Interviewer: The target is a DUF2185 domain-containing protein from Comamonadaceae: MTWNFLQPRNLAVITTNRVVAGENEVLHVSHDEDDGGWQFLDGAAFAEADALVVGLGRMIDSDPTLAELADLPEGFVAKRRSKSDAWVRERRV

The starting binder is an antibody Fv, numbered sequentially along each chain: VH: QVQLVQSGAEMKKPGSSVKVSCKASGGTFSSSTIDWVRQAPGQGLEWMGGIDLQYGKTKYAEKFQGRLTITADRATNTAYMELSSLRFEDTAIYYCARRRKFSKSILYYPYWGQGTLVTVSS VL: DIVMTQSPLSLPVTPGEPASISCRSNQSLEAPGNQIFLNWYLQRPGQSPQVLIYFADFLAPGVPDRFSGSGSGTDFTLKISRVEAEDVGVYYCMQFYTPPYTFGPGTKVDIK

Co-folded model of the target and the binder:
């Protein structure tokens, strides 16, 4: 598998316990401009206690469709309705 | 883009108090936690406490309980620490540090202020 | 309180060579689910600390991938695969498993 991200596989990224457990799909992704960090979320409301830090590589290995977002600029979010739908990108307001 | 700017150096006498400010810009201040960490001359880092800006709840290292008060003004995006009954060993650089916005259980500090030197001498 | 120790306390290095710093805690920093509540920071001369590694082995955004972390339980290691001049400073490990959060004493890395 070709690694398309500029960031390494062990980059710290934020996700949730439900995403890691495989209960929910990643439907919202952000590349934050304030620290250059990434978030991989299911788009549902979640408590802060549900947040987890994992390596970027783990997210891509579990869902290769996330690799398309390797060029998502800082300050942008990508959203989709389901794993089979196209990403819609927008600048975070 | 996140910046933490602290107030200037202070010269204090034993028994007095000092109040250090930490003004945040950029990011989402009101959903953050600001922690305070100090460093005595030639020594390591020491966590003092912090404030959860969303709920206003504070946490203090037991060592500072009764002497340290951490507050915040959300209108100006400014956190404060006040340390009373100052002693020689309180001479240190005092840093504010801001956690990333999402979880109290994820304590890492991508953002640090420049530090405020507080010198306690008679 | 959780006591953190580091070894060595002083580490002279030659640019281009690897470096390794050990950190130990007197209690496990590992929660159920294998999250390890340990971070690494670098404080360059005259600067505020900067984060390098989150949760024992995850690289902070913007940090060069010559830095890596490993370990579990009570024993942790920071490695620099190829030291550069800009890596000079004091390296601290920090536990955030339970308050009061505590730092190691620091490892001063200098060019010899």
């Amino acid at each position: 598998m070709t690694w398309n991200f500029l960031q390494p596989r062990n980059l710290a990224v934020i996700t949730t316990n439900r995403v890691v457990a495989g209960e929910n799909e990643v439907l919202h992704v952000s590349h934050d401009e304030d620290d250059g960090g990434w978030q991989f979320l299911d788009g549902a409301a979640f408590a802060e206690a549900d947040a987890l830090v994992v390596g970027l590589g783990r997210m891509i290995d579990s869902d290769p469709t996330l690799a398309e977002l390797a060029d998502l600029p800082e300050g942008f979010v990508a959203k989709r309705r389901s794993k089979s739908d196209a990403w819609v990108r927008e600048r975070r307001v | 883009q996140v910046q933490l700017v602290q107030s200037g150096a202070e010269m204090k006498k034993p028994g007095s108090s000092v109040k250090v400010s930490c003004k945040a810009s950029g990011g989402t201040f009101s959903s953050s936690t600001i922690d305070w960490v100090r460093q005595a001359p030639g020594q390591g880092l020491e966590w003092m406490g912090g404030i959860d800006l969303q709920y206003g709840k504070t946490k203090y290292a037991e060592k500072f309980q009764g002497r340290l008060t951490i507050t915040a003004d959300r209108a100006t995006n400014t956190a404060y620490m006040e340390l009373s009954s100052l002693r020689f060993e309180d001479t240190a650089i005092y840093y504010c540090a801001r956690r990333r916005k999402f979880s109290k259980s994820i304590l890492y500090y991508p953002y640090w202020g420049q530090g405020t030197l507080v010198t306690v001498s008679s | 309180d959780i006591v953190m120790t580091q070894s060595p306390l002083s580490l002279p290095v030659t640019p281009g060579e690897p470096a390794s710093i050990s950190c130990r805690s007197n209690q496990s920093l590992e929660a159920p689910g294998n999250q390890i509540f340990l971070n690494w920071y670098l404080q360059r001369p005259g600067q505020s600390p900067q984060v390098l590694i989150y949760f024992a082995d995850f690289l902070a955004p913007g940090v060069p991938d010559r830095f890596s972390g490993s370990g579990s339980g009570t024993d942790f290691t920071l490695k620099i695969s190829r030291v550069e001049a800009e890596d000079v400073g004091v390296y601290y490990c920090m536990q955030f498993y339970t308050p009061p959060y505590t730092f190691g004493p620091g490892t001063k890395v200098d060019i010899k």

How does it sit?

Designer: All structures and outcomes here are computed, not measured. In heavy CDR-H3, Arg100 forms salt bridges with target Asp32 and Asp35, while Ile106 lies against the target strand at Ala51 to Val53. Light CDR-L2 covers target Ala12 and Val53 to Gly55, and pairs backbones with target Asn10 and Ala12.

Interviewer: The first trial combines heavy Tyr111Arg with light Leu59Ala and Ala60Met. Tyr111 contacts target Asp34 and Asp35, Leu59 makes that backbone pairing, and Ala60 grazes target Leu11.

Designer: The combination is expected to hurt. No reliable binding arrangement emerges, so contacts cannot tell us which mutation matters.

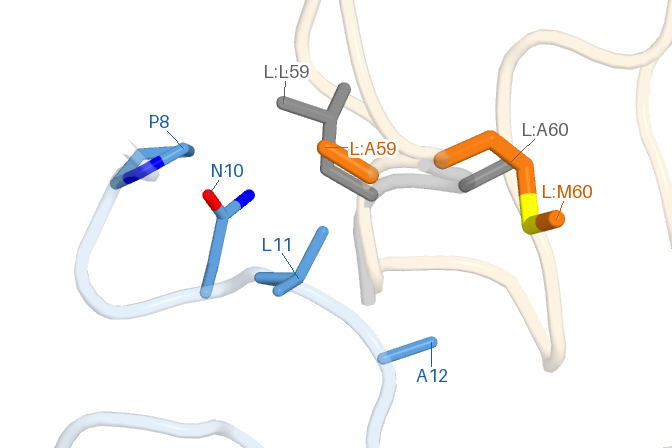
Light Leu59Ala and Ala60Met near target Asn10 to Ala12, with old side chains gray, new ones orange and target residues blue. Here and below, any dashes link polar atoms that lie close in one sampled model; the text goes by what most predictions agree on, which may be fewer bonds.

Interviewer: What about light Phe58Leu? The ring rests on target Ala12 and Val53 to Gly55.

Designer: It is expected to help greatly and becomes the current lead. Leucine keeps those hydrophobic contacts except Gly55, while light Tyr54 leaves target Ala12. These losses don't explain the gain.

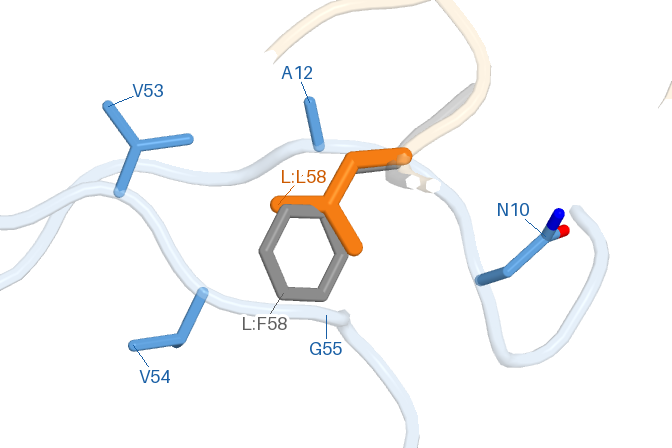
Light Phe58Leu beside target Ala12, Val53, Val54 and Gly55.

Interviewer: Next come heavy Phe29Ser, Arg100Lys and Tyr108Leu. Only Arg100 has steady contacts, bridging to target Asp32 and Asp35.

Designer: These are expected to help, and all carry forward. Lys100 keeps both salt bridges and adds target Asp34, and light Tyr54 regains target Ala12. Flexible lysine may suit this acidic cluster, though its share isn't isolated.

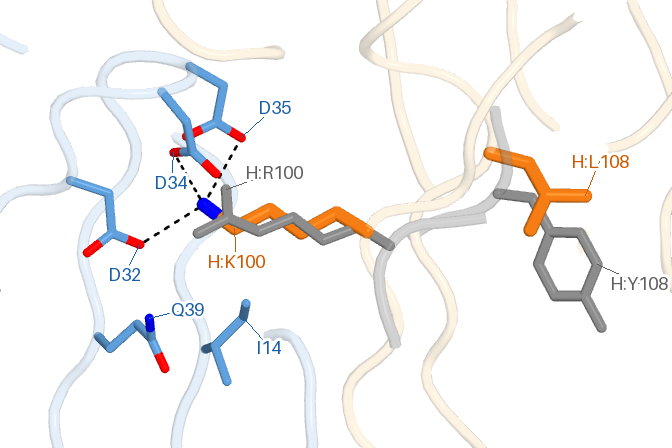
Heavy Arg100Lys and Tyr108Leu with target Asp32, Asp34 and Asp35.

Interviewer: And light Leu58Phe, a reversal? Leucine touches target Ala12, Val53 and Val54.

Designer: Restoring the ring is expected to help, so it stays. It trades target Val53 for Gly55. Heavy Ile106 gains target Ala51 and heavy Leu107 gains target Ile14, though heavy Ser105 loses a hydrogen bond. The preference at light 58 apparently depends on the surrounding sequence.

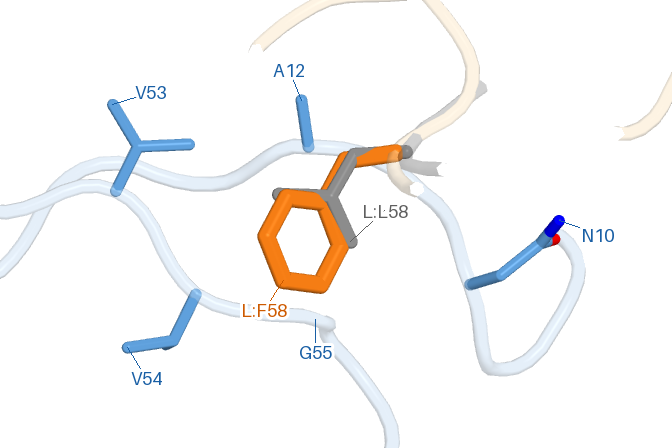
Light Leu58Phe beside target Ala12 and Val53 to Gly55.

Interviewer: Heavy Ile106Val shortens a side chain lying on target Ala51 and Val53.

Designer: That is expected to hurt. Valine makes no lasting contact, probably because, one carbon smaller, it falls short of the strand.

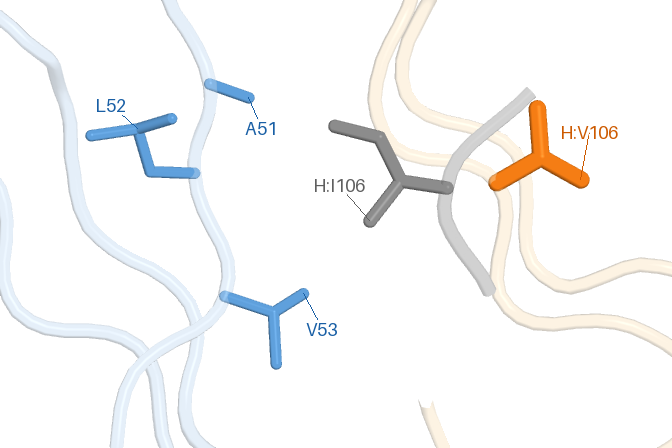
Heavy Ile106Val near target Ala51, Leu52 and Val53.

Interviewer: Consider heavy Lys101Ile, Ser105Asn and Leu107Ser. Lys101 brushes target Glu48, Ser105 has no steady partner, and Leu107 meets target Ile14.

Designer: The set is expected to hurt badly. Ile101 and Ser107 make no steady contact, and Asn105 only skims target Ala49. Losing a hydrophobic contact and a positive charge near an acidic surface could both contribute.

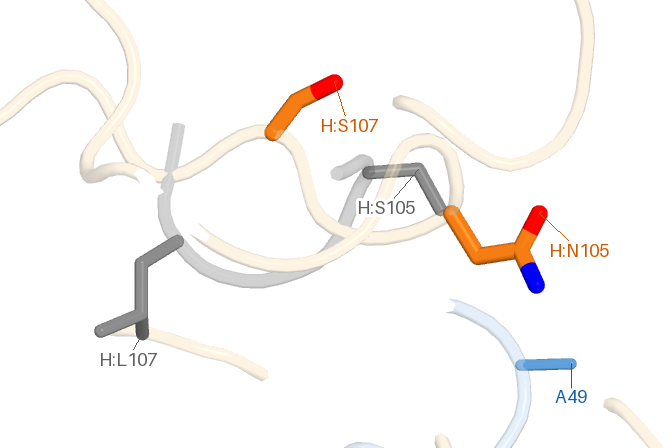
Heavy Leu107Ser and Ser105Asn near target Ala49, with the old binder overlaid on the new pose.

Interviewer: How about light Leu59Tyr, Ala60Met and Pro61Val? Leu59 pairs with the target backbone, Ala60 grazes target Leu11, and Pro61 sits against target Leu11, Gly36 and Gly37.

Designer: Expect these to hurt considerably. The pairing survives and Tyr59 reaches target Pro8, but light Asp65 loses Pro8 and Val61 misses Gly37. Bulkier residues may fit this stretch poorly.

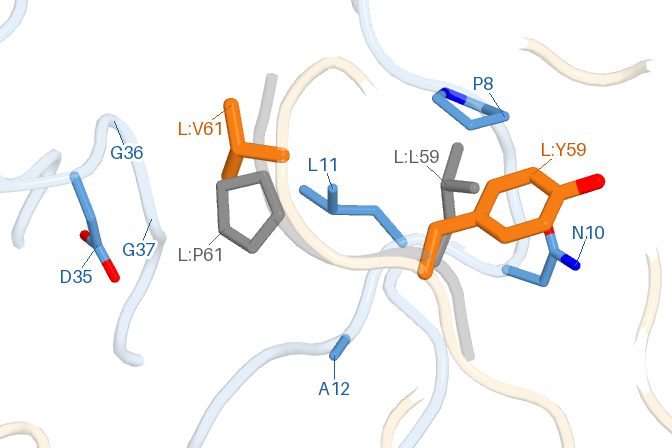
Light Leu59Tyr and Pro61Val with target Pro8, Asn10, Leu11, Gly36 and Gly37.

Interviewer: What of heavy Ser105Asn alone, where serine has no steady partner?

Designer: Little change is expected, and the current lead stands. Asparagine finds no partner either, suggesting that the earlier setback involves the mutations at heavy 101 or 107.

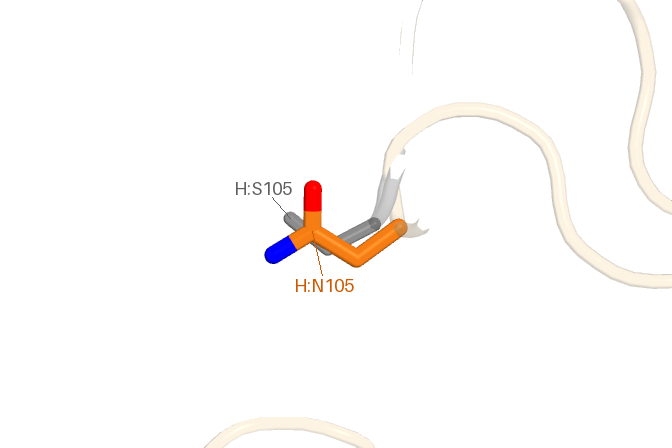
Heavy Ser105Asn, with no target residue close enough to show.

Interviewer: Now heavy Ile106Trp with light Pro61Tyr. Isoleucine touches target Ala51 and Val53; proline touches target Leu11, Gly36 and Gly37.

Designer: The pair is expected to hurt. Tyr61 hydrogen-bonds to target Glu74 but loses Gly37. Trp106 makes no steady contact, and heavy Leu107 leaves target Ile14. Tryptophan may be too large to replace isoleucine here.

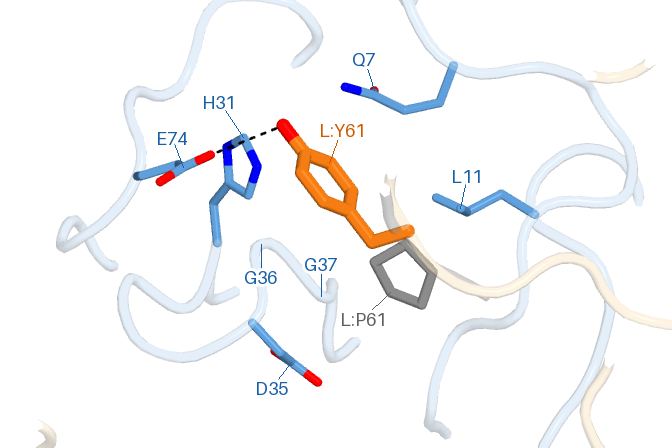
Light Pro61Tyr among target Gln7, Leu11, Asp35, Gly36, Gly37 and Glu74.

Interviewer: Heavy Tyr111Ala removes a side chain that hydrogen-bonds to target Asp34 and leans on Asp34 and Asp35.

Designer: It is expected to make little difference, and isn't kept. Alanine loses those contacts, so they seem dispensable, perhaps because water serves these aspartates about as well.

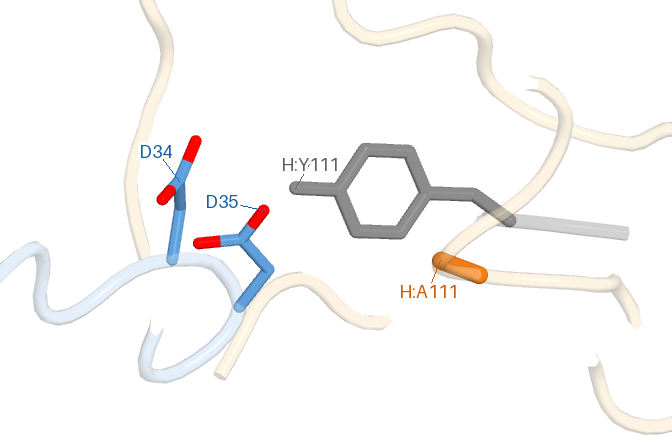
Heavy Tyr111Ala near target Asp34 and Asp35.

Interviewer: Take heavy Lys101Leu with light Leu59Arg. Lys101 brushes target Glu48; Leu59 lies against target Asn10 and makes the backbone pairing.

Designer: Together they are expected to hurt severely. Leu101 only grazes target Gln39. Arg59 keeps the pairing, hydrogen-bonds to Asn10 and reaches target Pro8, which light Asp65 loses. Either mutation could be responsible.

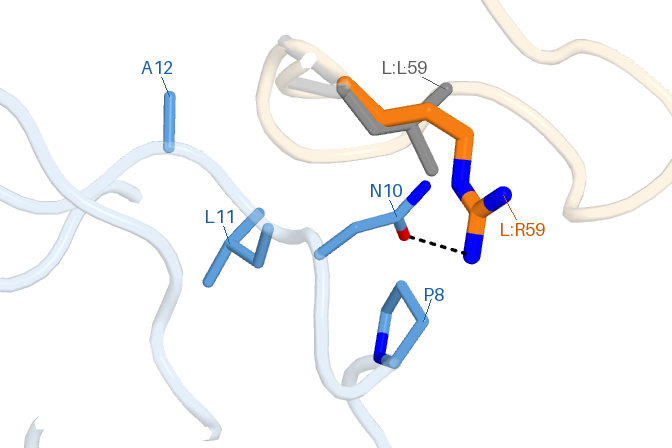
Light Leu59Arg beside target Pro8, Asn10, Leu11 and Ala12.

Interviewer: And light Leu59Arg alone, replacing that same leucine against target Asn10?

Designer: Even alone, it is expected to hurt badly, despite retaining the pairing and adding a hydrogen bond. As with tyrosine, position 59 reaches target Pro8 while light Asp65 loses it. Longer side chains may disturb how this edge seats.

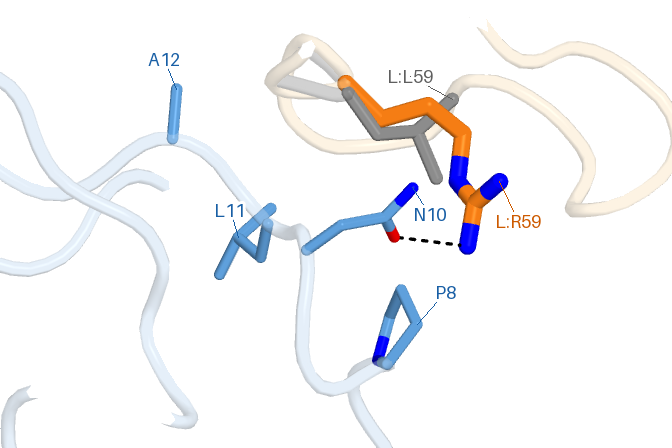
Light Leu59Arg alone, with target Pro8, Asn10, Leu11 and Ala12.

Interviewer: Next are heavy Arg99Glu, heavy Leu107Ser and light Tyr101Phe. Only Leu107 has a steady contact, with target Ile14.

Designer: This trial is expected to hurt. None of the replacements holds a target contact. Small, polar serine gives up Ile14 again, though adding negative charge near an acidic target might also matter.

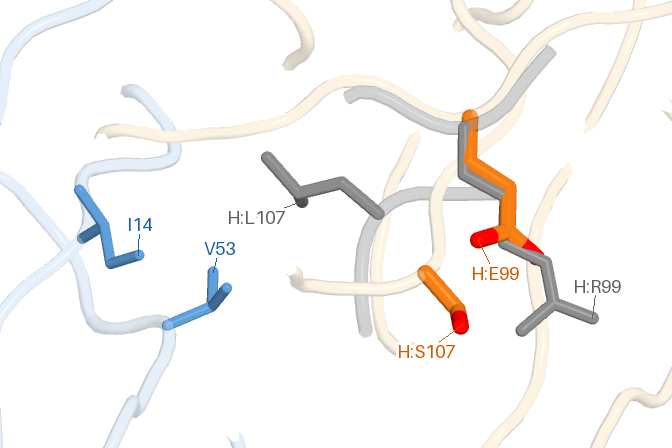
Heavy Leu107Ser and Arg99Glu with target Ile14 and Val53.

Interviewer: What about heavy Ile106Val with light Phe55Tyr and Asp57Glu? Ile106 touches target Ala51 and Val53, Phe55 shares Val53, and Asp57 skims target Asn10.

Designer: They are expected to hurt. The light replacements keep their contacts, but Val106 disengages and heavy Leu107 loses target Ile14, despite new hydrogen bonds from heavy Ser103 and Ser105. That fits valine's result alone.

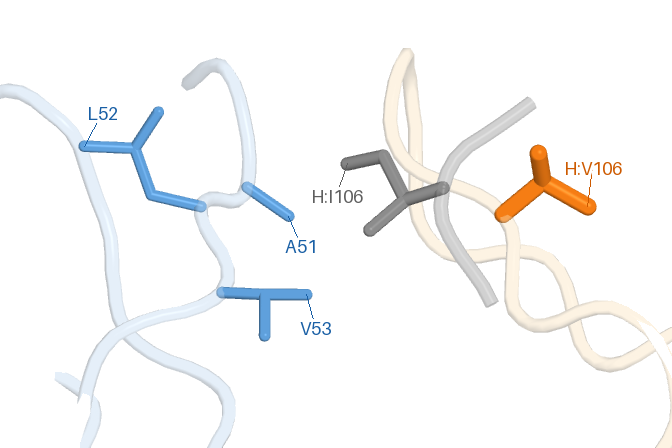
Heavy Ile106Val beside target Ala51 to Val53.

Interviewer: Light Phe58Leu now comes with Ala60Phe. Phe58 covers target Ala12, Val54 and Gly55; Ala60 grazes target Leu11.

Designer: Expect this pairing to hurt. Leu58 trades Gly55 for target Val53, and Phe60 meets target Asp35, a poor partner for a nonpolar ring. Their effects can't be separated.

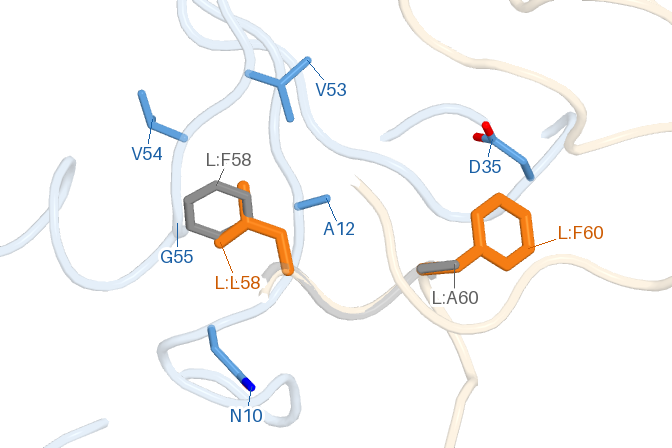
Light Phe58Leu and Ala60Phe with target Ala12, Asp35 and Val53 to Gly55.

Interviewer: How does light Pro61Tyr fare alone? Proline nestles against target Leu11, Gly36 and Gly37.

Designer: It is expected to hurt. Tyrosine gains target Asp35 but loses Gly37, as valine does. Compact proline probably fits best against these glycines, whose backbone allows a close approach.

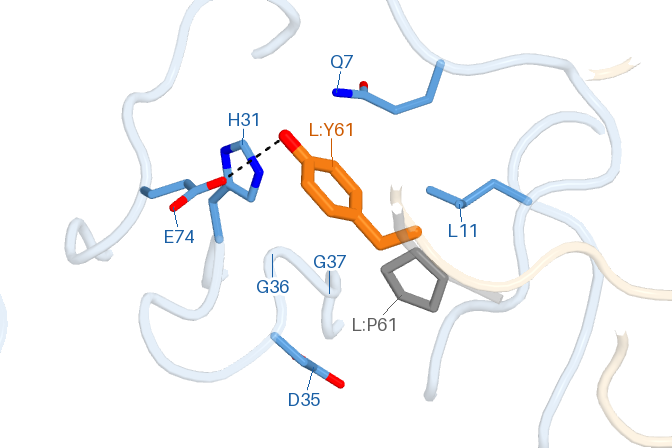
Light Pro61Tyr near target Leu11, Asp35, Gly36 and Gly37.

Interviewer: Heavy Tyr111Lys puts a positive charge where tyrosine contacts target Asp34 and Asp35.

Designer: The expected effect is neutral, so tyrosine stays. Lysine only brushes the aspartates, although heavy Arg98 gains a salt bridge to Asp34. As with alanine, the position looks tolerant.

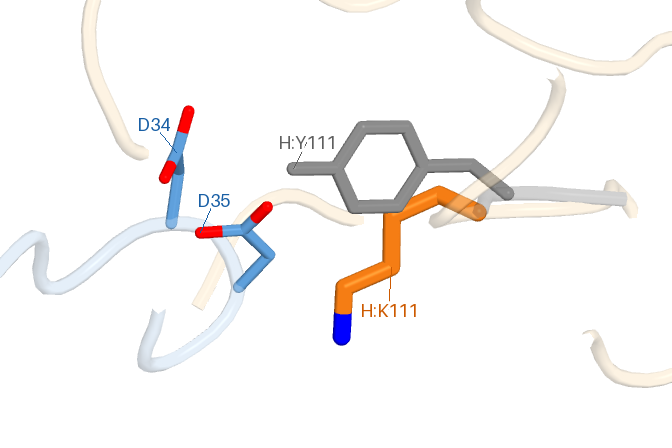
Heavy Tyr111Lys beside target Asp34 and Asp35.

Interviewer: And heavy Ser30Thr with light Gly33Tyr? Neither old residue has a steady target contact.

Designer: These are expected to help, and both join the current lead. Thr30 stays clear, while Tyr33, in CDR-L1, settles on target Asn17, Val20 and Leu52. Heavy Lys104 also gains target Phe46, and heavy Phe102 gains target Asp34. Covering a partly hydrophobic patch with the ring is a plausible cause, though it isn't isolated.

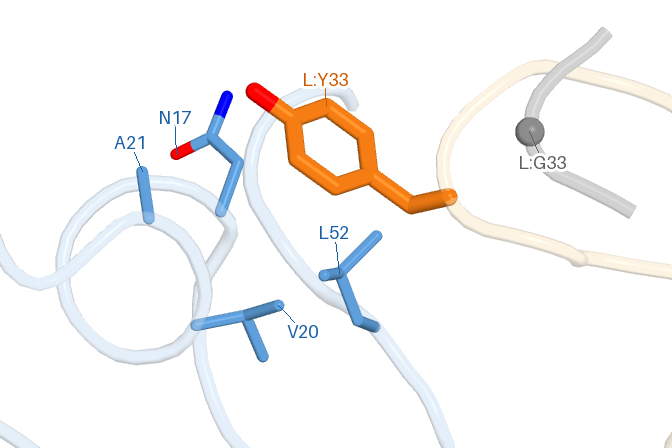
Light Gly33Tyr against target Asn17, Val20 and Leu52.

Interviewer: Which design comes out best overall?

Designer: That last one, carrying heavy Phe29Ser, Ser30Thr, Arg100Lys and Tyr108Leu, plus light Gly33Tyr. It is predicted to improve greatly on the start, with a confidently modelled interface: VH: QVQLVQSGAEMKKPGSSVKVSCKASGGTSTSSTIDWVRQAPGQGLEWMGGIDLQYGKTKYAEKFQGRLTITADRATNTAYMELSSLRFEDTAIYYCARRKKFSKSILLYPYWGQGTLVTVSS VL: DIVMTQSPLSLPVTPGEPASISCRSNQSLEAPYNQIFLNWYLQRPGQSPQVLIYFADFLAPGVPDRFSGSGSGTDFTLKISRVEAEDVGVYYCMQFYTPPYTFGPGTKVDIK

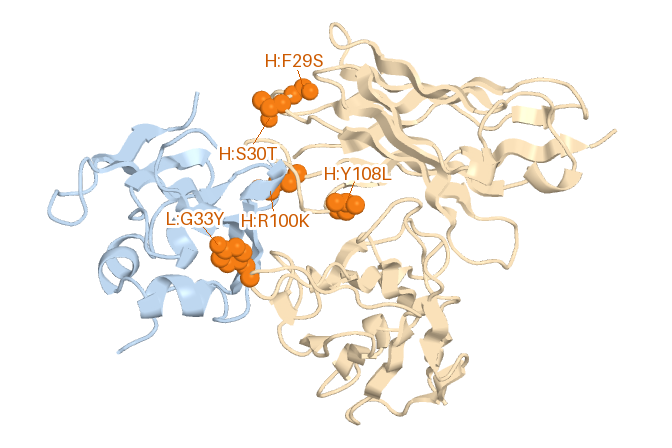
The final complex, with the target pale blue, the binder pale orange and side chains that differ from the start as orange spheres.

Interviewer: What does this target want from a binder?

Designer: The predictions favor a positive charge at heavy 100, facing target Asp32, Asp34 and Asp35, and hydrophobic cover beside it. That means isoleucine at heavy 106 on target Ala51 to Val53, and probably leucine at heavy 107 on target Ile14 and tyrosine at light 33 on target Val20 and Leu52. Light 58 suits a hydrophobic residue over target Ala12 and Val54, phenylalanine in this background. They also favor leucine at light 59, where the backbones pair, and proline at light 61 against target Gly36 and Gly37.

Heavy 105 and 111 tolerate the substitutions tried singly. The predictions disfavor shortening heavy Ile106, arginine at light 59 and tyrosine at light 61. On evidence from combined mutations only, they also discourage bulk at light 60, tryptophan at heavy 106, serine at heavy 107 and removing the charge of heavy Lys101.